A helical minibinder against a bacterial DUF3830 protein

The target is a bacterial protein of the DUF3830 family, with this sequence: MKRIKISFIDEKVEAVAVLLEDKAPETCKCIWNVLEKPFENYAVHAMWTGRELSLGIPAEKFPNDEGLNIPPENQTVIPIPGDLIWNAYFPYQWQGNPKPVYDFGIFYGRESRLLLPVGWRPSNRFGEIVENLSKFAEVAARCQIEGRKRLRVERLEK

The binder is a 63-residue miniprotein with two helices joined by a loop, and it starts as: HRGRLTREERRELRRQEIELFFEMMRLMFDGPENMSEEENDEINRQIMELMRQHRQIMREMQR

Co-folded model of the target and the binder:
Amino acid sequence: MKRIKISFIDEKVEAVAVLLEDKAPETCKCIWNVLEKPFENYAVHAMWTGRELSLGIPAEKFPNDEGLNIPPENQTVIPIPGDLIWNAYFPYQWQGNPKPVYDFGIFYGRESRLLLPVGWRPSNRFGEIVENLSKFAEVAARCQIEGRKRLRVERLEK
Amino acid sequence: HRGRLTREERRELRRQEIELFFEMMRLMFDGPENMSEEENDEINRQIMELMRQHRQIMREMQR
């Protein structure tokens, strides 16, 4: 089973997740290919869904906007702690970003719901954190007060 | 003293929350290598202001 490492760069706290390849094959394939090289970005704490960090994957990591073509897979509206959740948004969706938005969602705590002001958002559950969720969650929760934090996502070497 | 929310007040707070959501969607971005340090700092300031406004809306919703 493919594994990835998700690290808070500045806090030096990391978690290990597994990809749910049999349940979300196209999502996992696309994400794994993106991670041929690690990526970094600022994670933003969710304002509506609960205990989630939203981590944008740069649009240039998806040639021909191919992340927009990932079909619904293993969807949920009630993520649990450790769930990795995929969403993609079209340019200007809900008057939003002029580029596609590729959201690598990391749920770290309980009582989360994929419910936005515009309604329920069934989303692809493609991974789950299997190591160090508790320490990761402590740092993630601080984003509510401290603002964005830098994450690095990479394929886990042995 | 401010009493319980009226139906009109609740509709207005709901409208404000949806507008915040649209603004947040406009601020989601690709990554820092495509932006200067100043641009990233400005985006962070805007996000923190939206979070502050959201907390204020949520406090009003509890009335």

The site on the target is built mainly from loops and strands. The loops supply the nonpolar side chains of M47, W48, W94, L116, P117 and V118, while the strands present a more mixed surface that includes Y42, V44, H45, S54 and R148. All structures and outcomes here are computed, not measured, with each effect resting on an assessment of the predicted interface. Each mutant is made from, and compared with, the working design, meaning the best binder so far.

For binding to the target, D30G is predicted to be neutral. D30, in the binder's first helix, lies against target P58 and A59, hydrogen-bonds to the A59 backbone and pairs with target K99, but also sits near the like charge of target E60. Glycine only grazes target N97. The lost attractions and relieved repulsion may offset each other, and D30 stays.

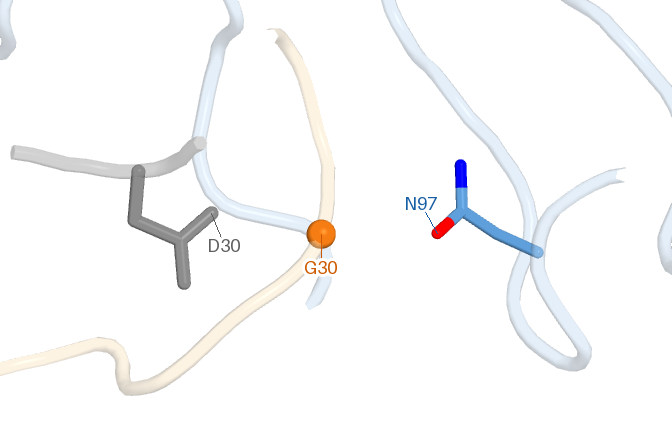
D30G beside target N97, with the old side chain gray, the new residue orange and the target's residues blue. Here and below, any dashes link polar atoms that lie close in one sampled model; the text goes by what most predictions agree on, which may be fewer bonds.

Once E17A is made, the binder is expected to grip the target far more loosely than the working design does. E17, in the first helix, rests on target W48 and P117 and hydrogen-bonds to W48. Alanine scarcely reaches either residue, so the cost probably reflects both lost packing and the lost bond. The mutation is dropped.

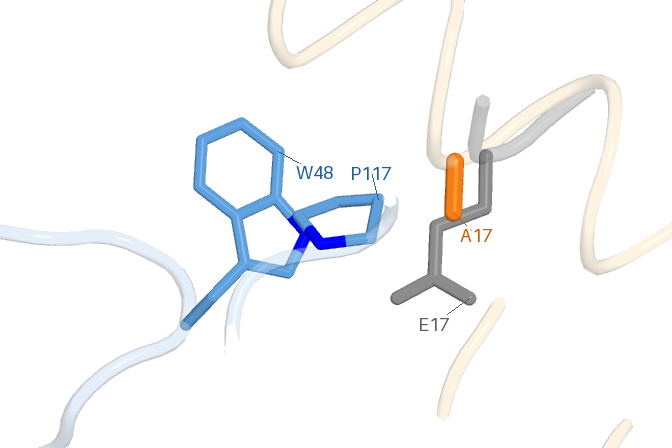
E17A with target W48 and P117.

The E17M/F21V form performs far worse in prediction than the working design. Binder F21, a turn along from E17, nestles among target W48, W94, L116, P117 and V118. The mutant cannot be placed reliably, so its contacts are unknown. Shrinking a hydrophobic anchor while removing a hydrogen bond is a plausible cause, and neither mutation is kept.

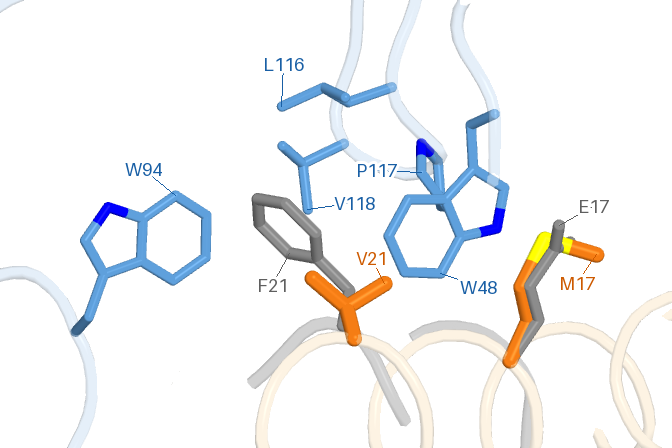
E17M/F21V with target W48, W94, L116, P117 and V118.

The modelled effect of F22L/M51W on binding is neutral. In the first helix, L22 meets target G96 where phenylalanine met W94 and Q95. In the second, W51 meets target A46 and M47 where methionine met H45 and M47. The binder shifts, gaining packing elsewhere but losing hydrogen bonds, including that from its R26 to the target Q95 backbone. This apparently even trade is not adopted.

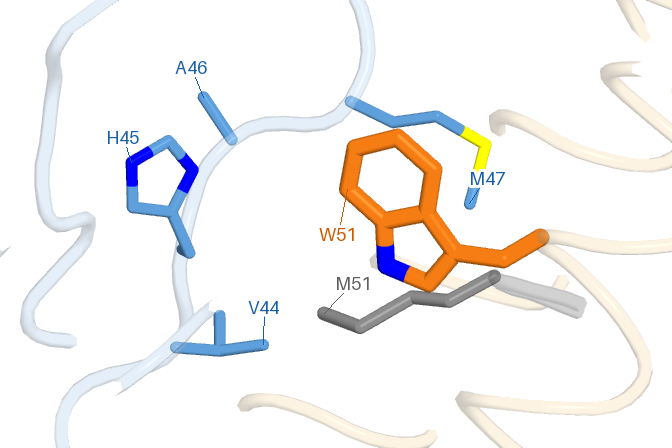
M51W with target V44, H45, A46 and M47.

With M25Y/N44S, the binder is predicted to hold the target about as tightly as before. Y25, in the first helix, keeps methionine's contact with target Y89, adds W94 and hydrogen-bonds to D103 and, through its own backbone, N97. S44, in the second, hydrogen-bonds to target R148, which asparagine only brushed. Binder M28 loses contacts, but the lack of gain is not clearly explained. The working design stands.

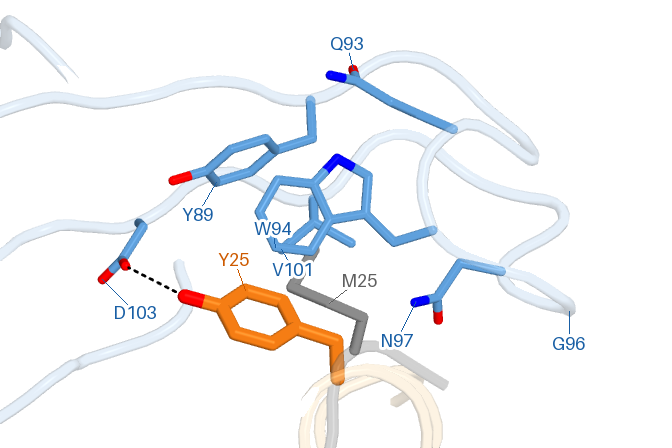
M25Y amid target residues including Y89, W94, N97 and D103.

Against the target, the H54M form is computed to perform worse than the working design. H54, in the second helix, lies against target M47 and W48, hydrogen-bonding to the M47 backbone and to W48. Methionine preserves the packing without the bonds, suggesting that nonpolar contact alone is insufficient here. H54 remains.

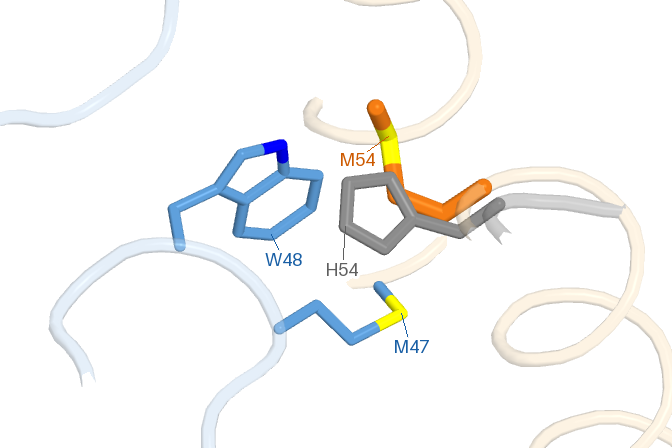
H54M with target M47 and W48.

For predicted binding, N40L is detrimental. N40, in the second helix, leans on target Y42 and hydrogen-bonds through its backbone to target R148. Leucine retains only the Y42 contact. Since the lost bond belongs to the main chain, the effect may work through a small change in how the helix sits. The mutation is set aside.

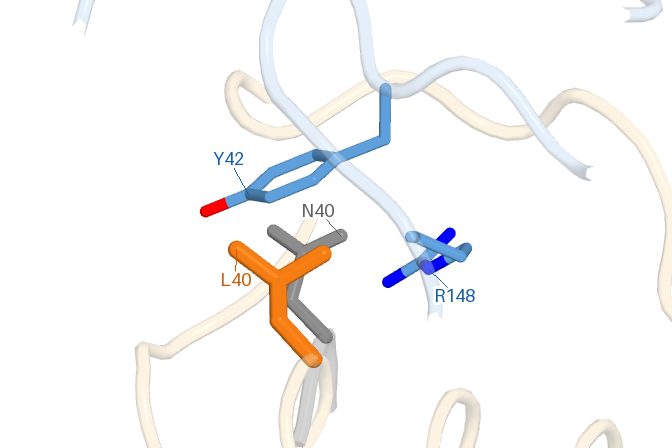
N40L with target Y42 and R148.

Once E17F is made, the modelled grip is looser than that of the working design. Phenylalanine covers target W48 and P117 as glutamate does, but loses the hydrogen bond to W48. The penalty is milder than with alanine, which suggests that packing and the bond both contribute. E17 is retained.

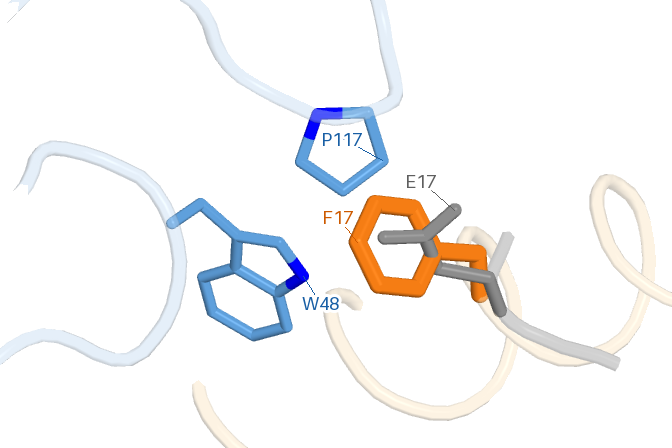
E17F with target W48 and P117.

The E17K/I47Y form is expected to fare worse than the working design. K17 still lies against target W48 and P117, but lysine cannot accept a hydrogen bond from the indole. Y47, in the second helix, keeps isoleucine's contacts with target V44 and R148, adding G147 and a bond to the H45 backbone. The earlier mutants make E17K the likelier cause, though I47Y is not tested alone. Both are dropped.

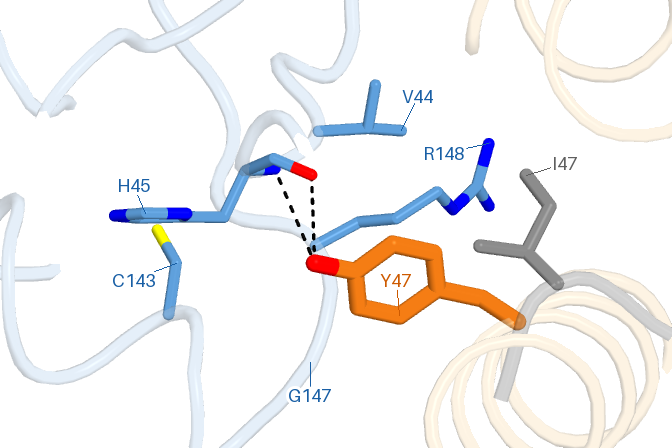
I47Y with target V44, H45, C143, G147 and R148.

For binding, I18V/H54R is computed to be neutral. V18, in the first helix, settles against target P117, which isoleucine only skimmed. R54 gives up histidine's hydrogen bond to target W48 but keeps the packing and the bond to the target M47 backbone. Set beside H54M, this hints that the backbone bond matters more, although I18V could be compensating. The working design is unchanged.

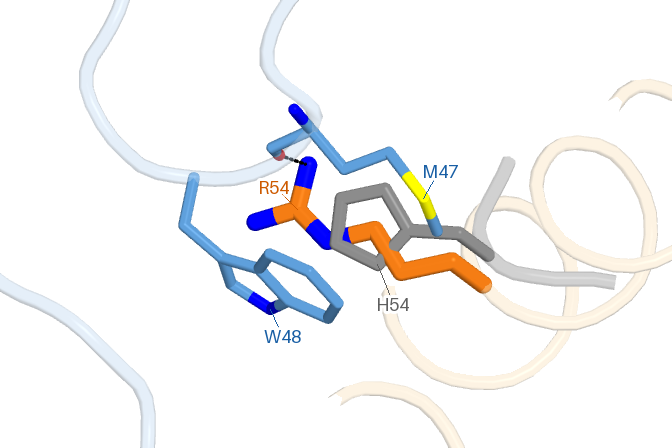
H54R with target M47 and W48.

After N44Q, the binder is expected to grip about as tightly as the working design. Where N44 hardly reaches target R148, the longer glutamine lies along G147 and R148 and hydrogen-bonds to the backbone of E146 and R148. Binder F29 gains contacts while M24 and M28 lose some, so the changes may cancel. N44 stays.

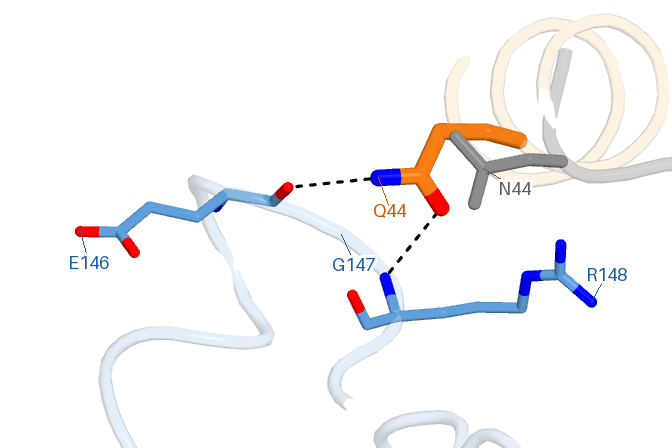
N44Q with target E146, G147 and R148.

Against the target, the M28H form is predicted to perform better than the working design. M28, in the first helix, touches target V101 and bonds through its backbone to N97. Histidine instead sits against target A43, V44 and S54, hydrogen-bonding to the side chain and backbone of S54 and to R148. A ring that can both donate and accept hydrogen bonds seems well matched to this partly polar strand surface. Binder F29 also gains packing against target G56, V101 and D103. M28H is carried forward.

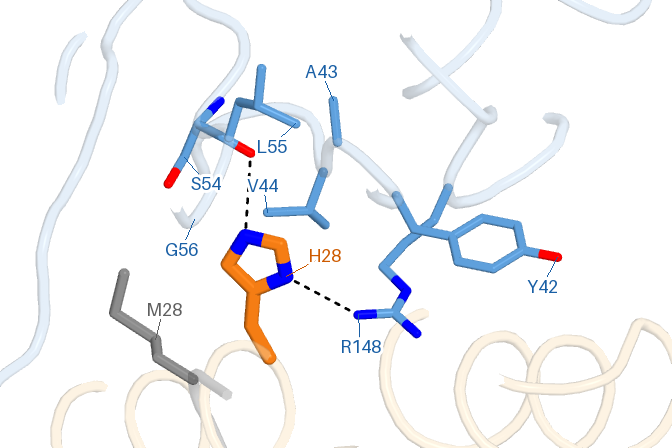
M28H amid target residues including A43, V44, S54 and R148.

For modelled binding, R26P/E33I is strongly detrimental. R26, in the first helix, hydrogen-bonds to the target Q95 backbone, and E33, in the loop, touches target P58. Neither replacement keeps a lasting contact, and binder H28 loses part of its network. Proline may distort the helix, but the pair does not isolate its effect. Both mutations are discarded.

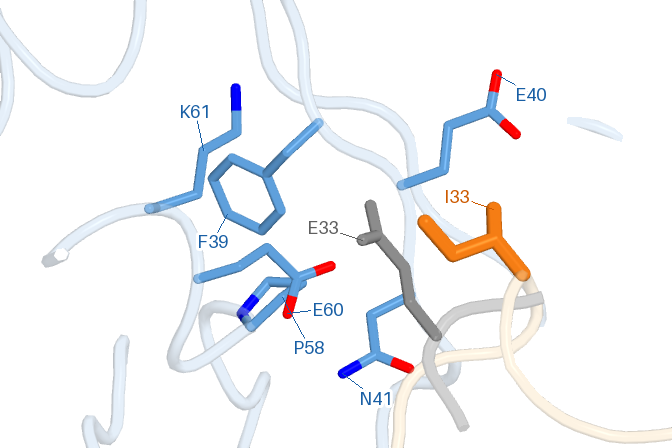
E33I with target F39, E40, N41, P58, E60 and K61.

Once H28Q is made, the binder is predicted to hold the target more loosely than the working design does. Glutamine keeps contact with target V44 and a hydrogen bond to S54, but loses the packing against A43 and S54 and the bonds to R148 and the S54 backbone. Polarity alone appears not to replace the ring's shape, and H28 stays.

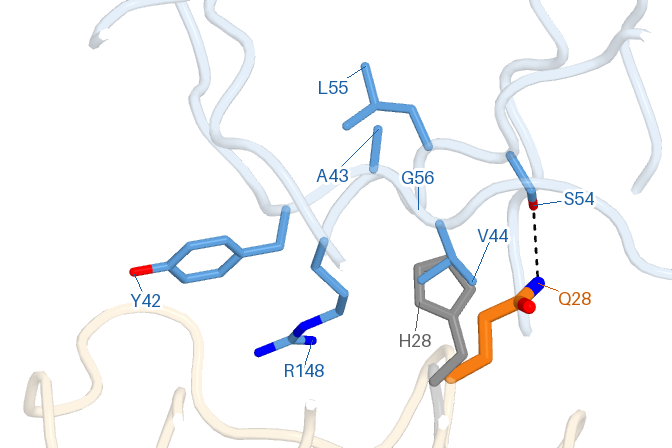
H28Q amid target residues including A43, V44, S54 and R148.

The M51R/H54K form is computed to outperform the working design. R51 keeps methionine's contact with target M47 and adds a hydrogen bond to the target H45 backbone. K54 lies against target M47 and W48 as histidine does, but bonds to the M47 backbone instead of W48. Long side chains with donor tips plausibly suit this patch by crossing nonpolar surface to reach backbone carbonyls. Binder M35 and N40 also gain hydrogen bonds, to target Y42 and R148 respectively. Neither mutation can be credited alone, and both join the working design.

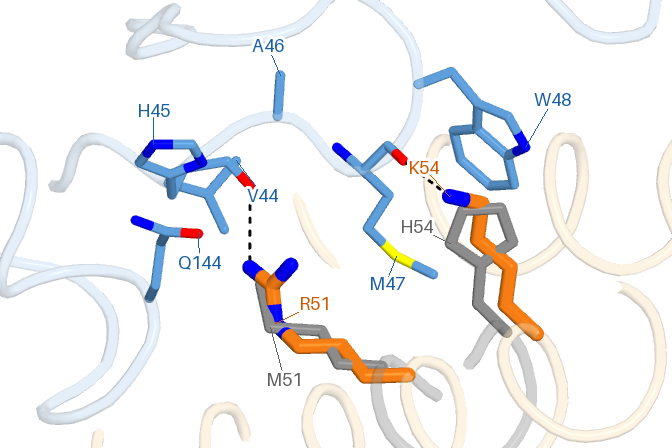
M51R/H54K amid target residues including H45, M47 and W48.

For binding to the target, F21Y/F29L is expected to be detrimental. Y21 keeps most of phenylalanine's neighbours but loses target W94. L29, further along the first helix, keeps target V101 and trades G56 and D103 for W94. Binder R26, H28 and M35 also lose hydrogen bonding. A hydroxyl in a nonpolar cluster, the loss of the F29 ring, or both could be responsible, and the pair is not kept.

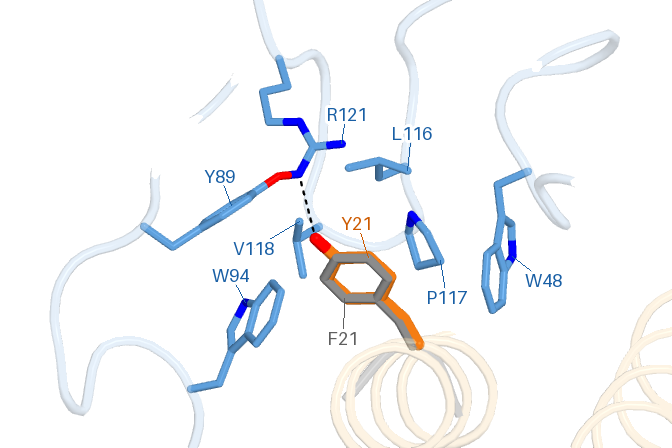
F21Y amid target residues including W48, W94, L116, P117 and V118.

The best design overall carries M28H/M51R/H54K and is predicted, with a confidently modelled interface, to bind far better than the start: HRGRLTREERRELRRQEIELFFEMMRLHFDGPENMSEEENDEINRQIMELRRQKRQIMREMQR

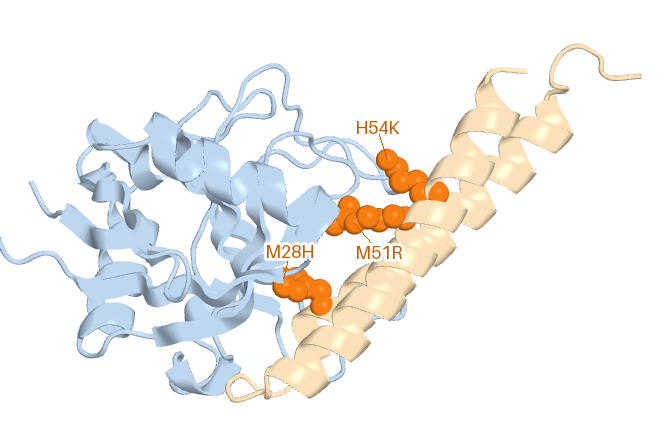
The final complex, with the target pale blue, the binder pale orange and the M28H/M51R/H54K side chains as orange spheres.

The predictions favor a binder that combines nonpolar packing with well-placed hydrogen bonds. On its first helix, they favor glutamate at 17 to bond with target W48, and histidine at 28 to link target S54 and R148. Binder F21 and M24 cover the nonpolar surface around target W48, and binder F29 lies on the strands, although neither phenylalanine is tested alone and M24 is never varied. On the second helix, they favor asparagine at 40, together with long donors at 51 and 54 that reach the backbone of target H45 and M47.

The predictions argue against losing the acceptor at binder position 17, placing nonpolar residues at 40 or 54 and, on the evidence of paired mutations only, replacing F21 or introducing proline into the first helix. The changes tried at binder positions 18, 22, 25, 30 and 44 appear in neutral mutants, a reminder that added contacts alone do not ensure better predicted binding.